Designing a minibinder against YdaF

The target is the putative ribosomal N-acetyltransferase YdaF from Gammaproteobacteria.

Target sequence: MQQIIESHRLILRPFSLADAKHVAELAGDKQISEMTANIPYPYSISDAENWIRTHETLFLSGKGVVYAIVLKATSEVIGAISFPKLENGLGILGYWLGVPYWGSGYATEASKSLISFSKEHYGLTKLQVMHLVGNERSKSVIKKLGIKYVGDQVNRMQGKEREVSVYMSEV

Starting binder, 67 residues: MKIEELIKELKEILKELKKPGEFKYSISFLYKLHYEYLEALDKNNKEQKELKEEFIVAIYNKQYYIF

The two are predicted to dock like this:
């Protein structure tokens, strides 16, 4: 089964359906949907439930994994971190963090813990990370992870062409 | 809908998902489809279990992920 990952302040665990209301509250903020490719606006509790229901099958396939980011001090879910694509040693890293939890280094801490665990447990050998051009928060986190910039590209996301900066490294 | 007809329809959607480029289904629809139809598949039936896994992986592969 999917193991829990611990860091200093965080627990990474699978989502459950009980998380769906809180997920919809956090991820339903327009600031998050504007900076992510796959969270629609408006974002309903049903959208969160349907997303969560996919996680076990994705994990069992061996081709992806999704974690809730949980703050130890409060037991609150504060975001998600994942390899939505994980194949042939290449992991594509994804995350979102609820707006109240920005600016405390949680994204960096969660990312480091997942990467370290995944090298040992998921056969991770290469990382790919992308951020929207202009997303300085994500750029800062990626730089703290030491992942090398390789170029920009245009992706079509939710019917729009968006410029993204691409980073890759061996791990 | 009979299970055989459901499987046929799911396989046609899966074929479309695997094509490069844009596809006609929204991600929200595909997640809902997973809940309403793929959860009806028998997890002890090897072929149906494999279809479910392949379908979920295809949904995730169709998306772009940003950090």
């Amino acid at each position: 089964m999917q193991q829990i990952i611990e860091s200093h302040r965080l627990i990474l665990r699978p989502f459950s359906l009980a998380d769906a209301k809180h997920v919809a509250e956090l991820a339903g903020d327009k600031q998050i949907s504007e900076m992510t490719a796959n969270i629609p606006y408006p974002y309903s509790i049903s959208d969160a439930e349907n997303w969560i229901r996919t996680h076990e099958t994705l994990f069992l396939s061996g081709k992806g994994v999704v974690y809730a980011i949980v703050l130890k001090a409060t037991s609150e879910v504060i975001g998600a971190i994942s390899f939505p694509k994980l194949e042939n040693g290449l992991g594509i890293l994804g995350y979102w963090l609820g707006v109240p939890y920005w600016g405390s280094g949680y994204a960096t801490e969660a990312s480091k813990s997942l990467i370290s665990f995944s090298k040992e447990h998921y056969g991770l050998t290469k990382l790919q990370v992308m951020h929207l051009v202009g997303n300085e928060r994500s750029k800062s986190v990626i730089k703290k992870l030491g992942i090398k910039y390789v170029g920009d590209q245009v992706n079509r996301m939710q019917g729009k062409e968006r410029e993204v900066s691409v980073y890759m490294s061996e791990v | 809908m009979k299970i055989e007809e459901l499987i046929k329809e799911l396989k046609e959607i899966l074929k479309e998902l695997k094509k490069p480029g844009e596809f006609k289904y929204s991600i929200s629809f595909l997640y809902k489809l997973h809940y309403e139809y793929l959860e009806a598949l028998d997890k002890n039936n090897k072929e149906q279990k494999e279809l479910k896994e392949e379908f979920i992986v295809a949904i995730y592969n169709k998306q772009y992920y940003i950090f």

All structures here are computed, and the effect of each sequence change is inferred from those predictions rather than measured.

Q: Would E39L+Y60V hurt how the starting binder, our first incumbent, sticks to the target?

A: Yes, it's predicted to hurt badly. In the binder's third helix, Y60 hydrogen-bonds to target T54 and packs against T54, L58 and P84, while E39, in the second helix, only grazes target R53. The mutant has no dependable pose. Losing the large ring is the natural suspect, but this pair cannot separate the swaps.

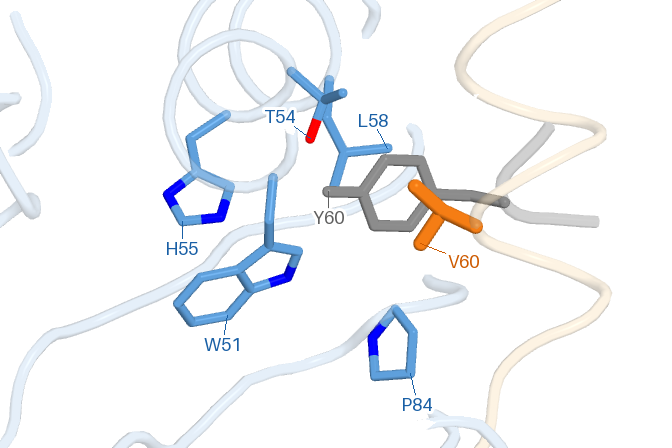
Y60V near target T54, L58 and P84, with the old side chain gray, the new one orange and target residues blue. The close-ups each come from a single predicted structure, whose polar contacts are dashed; the description keeps to bonds found in a majority of the models.

Q: Is Q63Y positive, negative or null for affinity?

A: Null, most likely. Q63, in the binder's tail, hydrogen-bonds to target N38. Tyrosine gives up that bond but still rests against N38, and neighboring tail residues trade some contacts. The glutamine's bond appears dispensable.

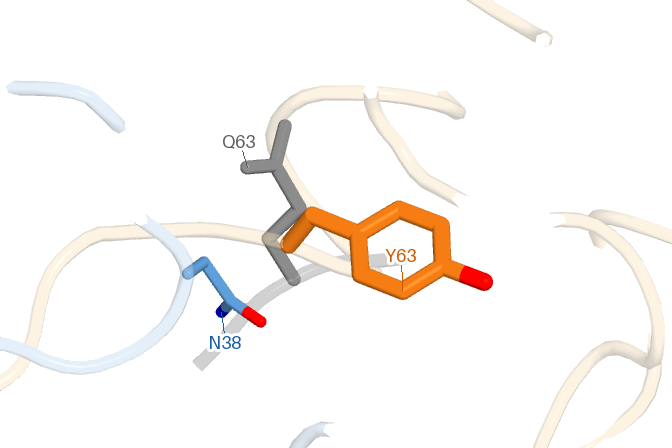
Q63Y beside target N38.

Q: Would the Y60I mutant bind better or worse than the incumbent?

A: Far worse, by prediction. This swap alone leaves the binder without a reliable placement. Isoleucine is hydrophobic, but it is shorter than tyrosine and has neither ring nor hydroxyl, so it probably cannot replace the contacts with target T54, L58 and P84.

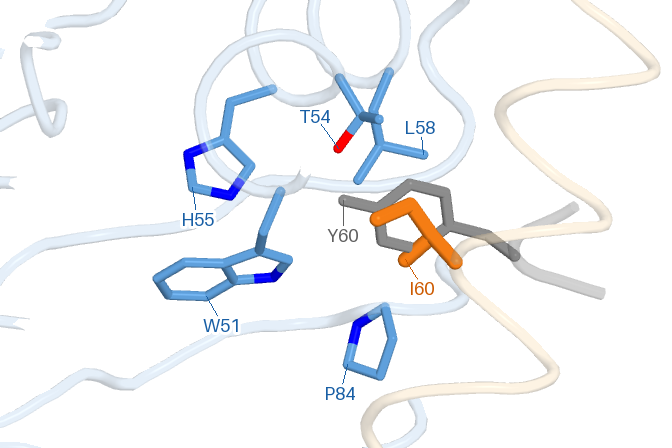
Y60I among target W51, T54, H55, L58 and P84.

Q: Should we expect Y60F to bind worse than the incumbent?

A: No, it should bind about the same. Phenylalanine loses the hydrogen bond to target T54 yet keeps the packing on T54, L58 and P84. Elsewhere, binder E22 gains a bond to the backbone of target G159. Set beside isoleucine, this suggests that the ring matters much more than the hydroxyl.

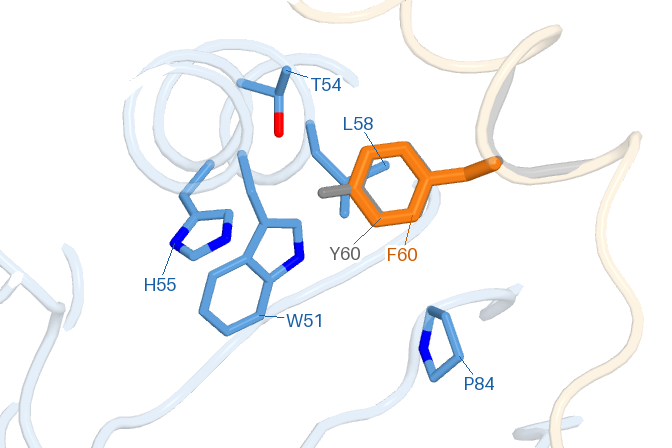
Y60F with target T54, L58 and P84 nearby.

Q: Would F67W weaken the binder's hold?

A: Yes, it's predicted to. F67, the binder's last residue, nestles among target L93, G94, Y95, V129, S138, V141 and I142, and its backbone hydrogen-bonds to M130 and S138. Tryptophan keeps only G94 and Y95, although binder I66 picks up target H131. The larger ring seems too bulky for this mostly hydrophobic pocket.

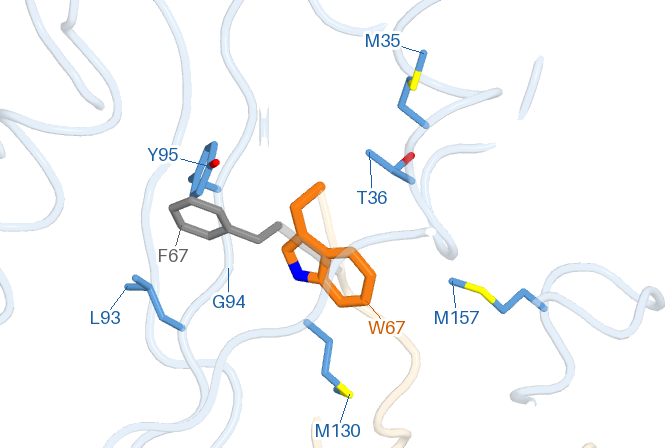
F67W near target L93, G94, Y95 and M130.

Q: How would you rate Y31R for affinity: positive, negative or null?

A: Strongly negative, most likely. Y31, in the binder's second helix, lies against target N50, W51 and T54. With arginine, the prediction finds no convincing binding arrangement. A flexible, charged side chain is probably a poor substitute for a flat ring next to W51.

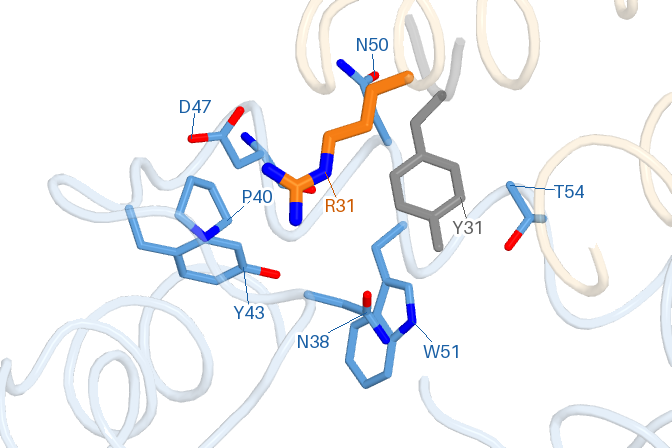
Y31R laid onto the earlier design's pose, near target N50, W51 and T54.

Q: Does E22M bind better or worse than the incumbent?

A: Worse, the prediction says. E22, in a binder loop, packs against target R156 and forms a salt bridge with it. Uncharged methionine makes no lasting contact with the target, and some tail contacts also change. The lost charge pair is the simplest explanation.

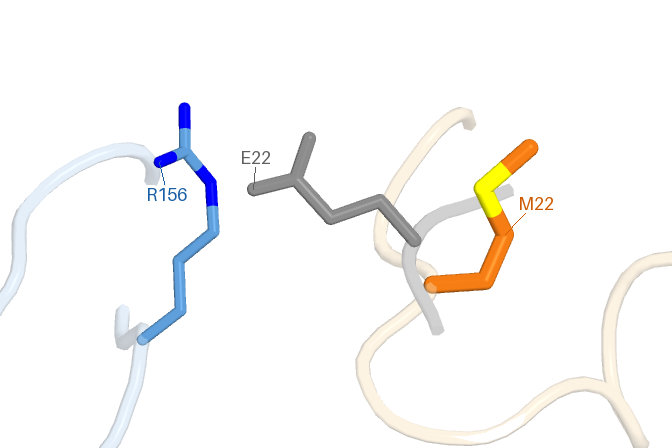
E22M beside target R156.

Q: In choosing what to keep, should we expect I56A+I66V to bind worse than the incumbent?

A: Yes, it is predicted to be far worse. Binder I56, in the third helix, packs on target T54, T57 and L58, and I66, in the tail, touches target T36, A37, L132 and M157. Both swaps shrink a hydrophobic side chain, and no trustworthy pose remains. Either loss, or both, could be responsible.

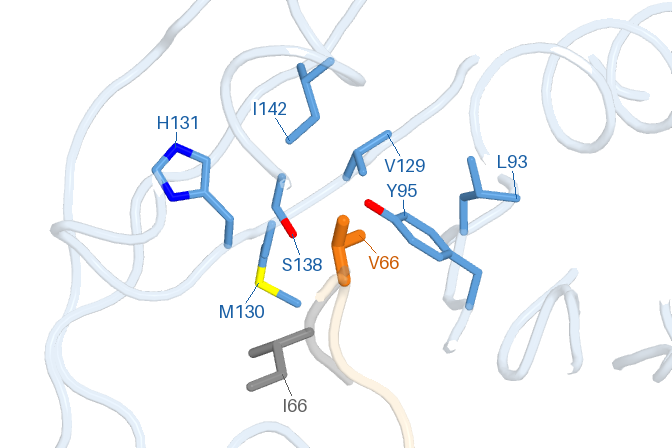
I66V, with target L93, Y95, V129, M130 and H131 drawn.

Q: Would E53H hurt binding?

A: No, likely no real effect. Binder E53, in the third helix, touches target T57. Histidine keeps that contact and also reaches target L60 and S61. Touching more of the target does not necessarily improve a design.

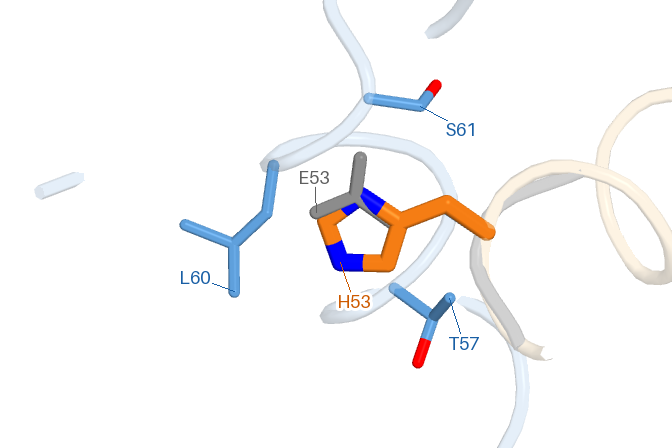
E53H near target T57, L60 and S61.

Q: Positive, negative or null for affinity: where does Q63K+I66L fall?

A: Null, most likely. Lysine loses the hydrogen bond to target N38 but stays against it, and gains a backbone bond to target K85. Leucine keeps the isoleucine's partners and adds target M130 and H131. The tail seems to accept this exchange of similar-sized side chains, though opposing effects could cancel.

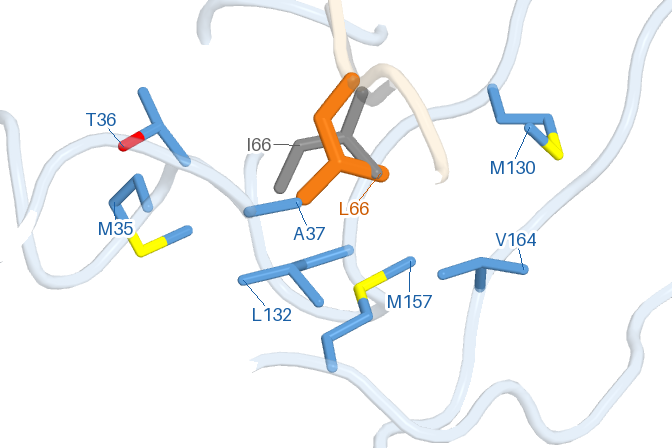
I66L among target T36, A37, M130, L132 and M157.

Q: Would I56Y+Y60L bind better or worse than the incumbent?

A: Much worse, as modelled. Both binder positions normally press on target T54 and L58, and the mutant settles into no credible pose. Leucine's missing ring fits the earlier pattern at position 60, but tyrosine at 56 might also crowd the patch.

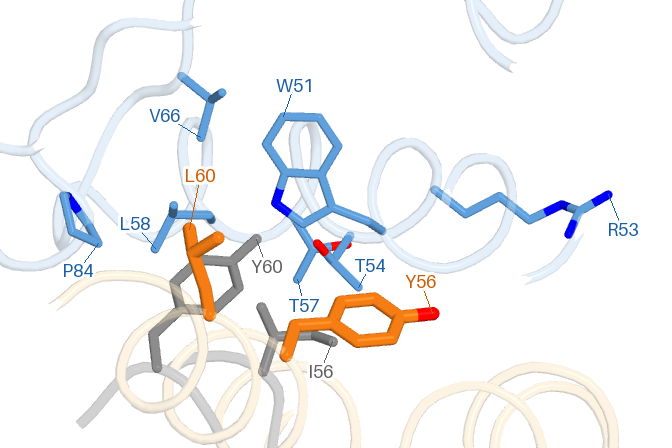
I56Y+Y60L near target T54, T57, L58 and P84.

Q: Is Y60E+Y64F likely to bind worse than the incumbent?

A: Yes, far worse in the prediction. Binder Y64, in the tail, packs on target N155 and M157 and bonds to N38 through its backbone. Phenylalanine is a mild change there, whereas glutamate at 60 would put a charge against target L58 and P84. The mutant cannot be placed with confidence. Y60E is the likelier cause, though it is not tested alone.

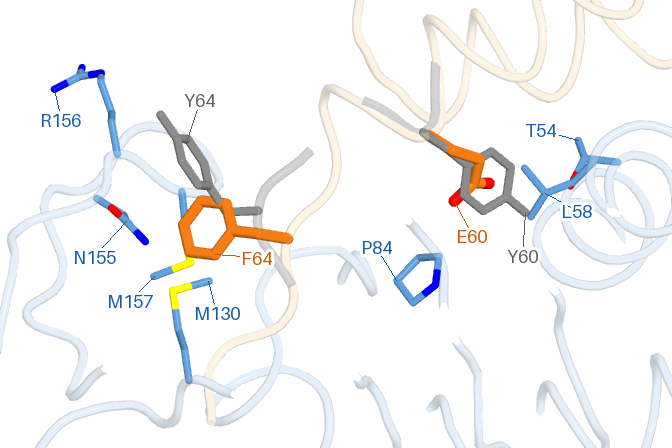
Y60E+Y64F laid onto the earlier design's pose, near target T54, L58, P84, N155 and M157.

Q: Would N61F hurt how the binder sticks?

A: Yes, it's predicted to hurt a great deal. N61, near the end of the binder's third helix, only brushes target K85, yet phenylalanine leaves the pose uncertain. So light a contact does not explain the result. Perhaps the ring crowds the target or disturbs the turn into the tail.

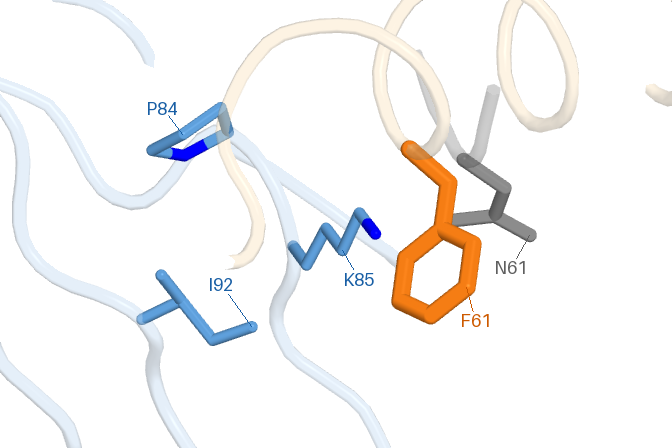
N61F laid onto the earlier design's pose, near target P84, K85 and I92.

Q: Do you rate Y65E positive, negative or null for affinity?

A: Null, most likely. Y65, in the binder's tail, rests on target P84, while glutamate only skims target N155. The pose shifts: binder Y64 trades target N155 for I92, and F67 loses its backbone bond to target S138. The tail apparently adjusts without this ring.

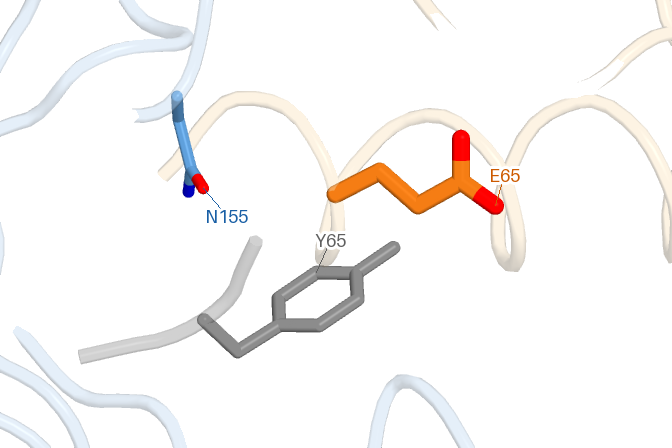
Y65E near target N155, with the old binder laid onto the new pose.

Q: Would Y35S bind better or worse than the incumbent?

A: Better, by prediction. In the binder's second helix, Y35 leans on target R53. Serine gives up that contact and hydrogen-bonds to target N50 instead. A small polar side chain seems to suit this polar stretch of target helix better than a bulky ring. This mutant becomes the incumbent.

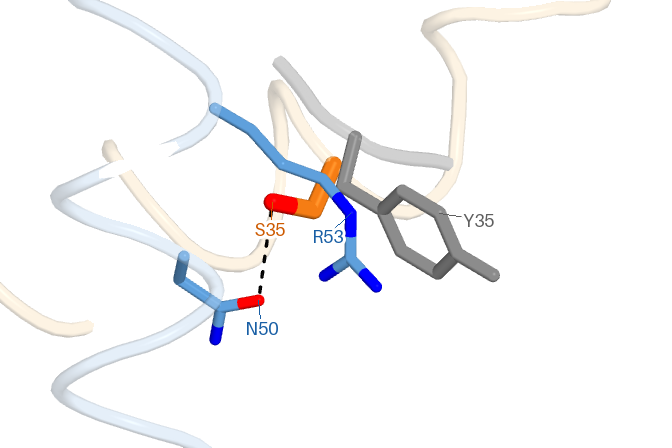
Y35S near target N50 and R53.

Q: Should E53T+Y64I bind worse than the incumbent, which now carries Y35S?

A: No, it should bind better. Binder position 53 moves its contact from target T57 to S61. In the incumbent, Y64 touches only target N155; isoleucine keeps that and recovers the M157 packing and the backbone bond to N38 seen in the starting design. A compact hydrophobic side chain may seat the tail better, but neither swap can take the credit alone. Both are carried forward.

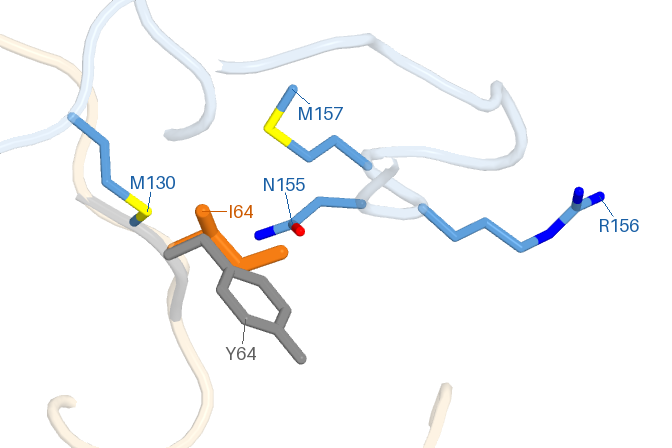
Y64I near target M130, N155, R156 and M157.

Q: Would K18R hurt the incumbent's hold on the target?

A: No, it is predicted to help, actually. Neither lysine nor arginine at this position in the binder's first helix makes steady contact with the target. Elsewhere, binder K52 gains a hydrogen bond to target T57, but the contacts do not show how the swap brings about the gain. K18R is kept.

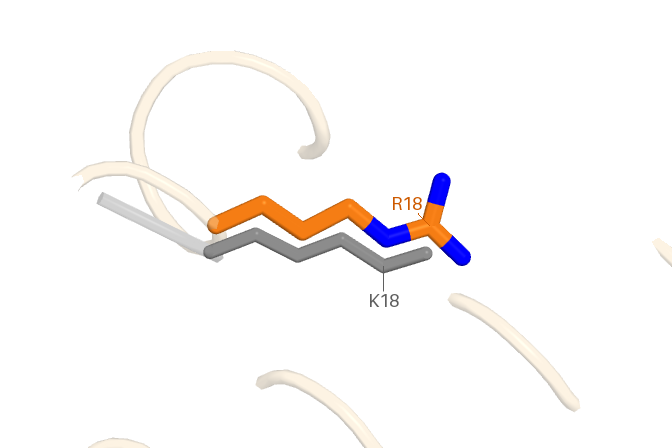
K18R, with no target residue close enough to be drawn.

The best design overall is K18R+Y35S+E53T+Y64I. It is predicted to bind far better than the start, with a confidently modelled interface.

Final sequence: MKIEELIKELKEILKELRKPGEFKYSISFLYKLHSEYLEALDKNNKEQKELKTEFIVAIYNKQIYIF

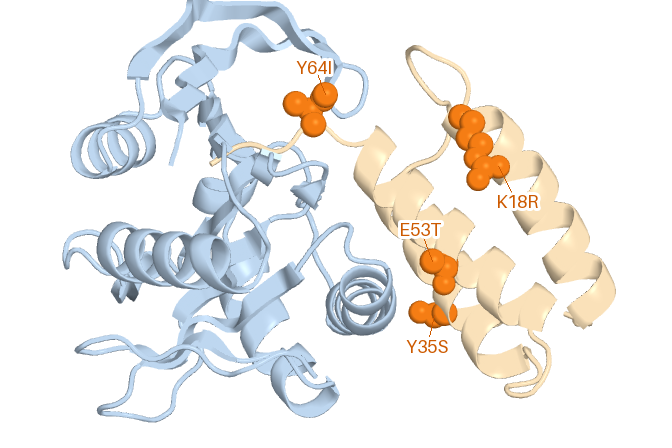
The final complex, with the target pale blue, the binder pale orange and the side chains that differ from the start as orange spheres.

So what does this target want from a binder? The predictions favor aromatic rings around the target helix that carries W51, T54 and L58: tyrosine at binder position 31, and tyrosine or phenylalanine at 60, with isoleucine retained at 56. In the tail they favor F67 in the pocket lined by target L93, Y95, V129 and I142, preceded by isoleucine or leucine at 66. They also favor the acidic E22 opposite target R156 and a small hydrogen-bonding serine at binder 35, facing target N50.

Binder T53 and I64 are favored as a pair, and R18 for reasons the contacts leave open. Binder positions 63 and 65 look tolerant. The predictions argue against giving up the ring at 60, putting arginine at 31, enlarging F67 to tryptophan, removing the charge at 22, placing a bulky ring at 61, or shrinking 56 and 66 together.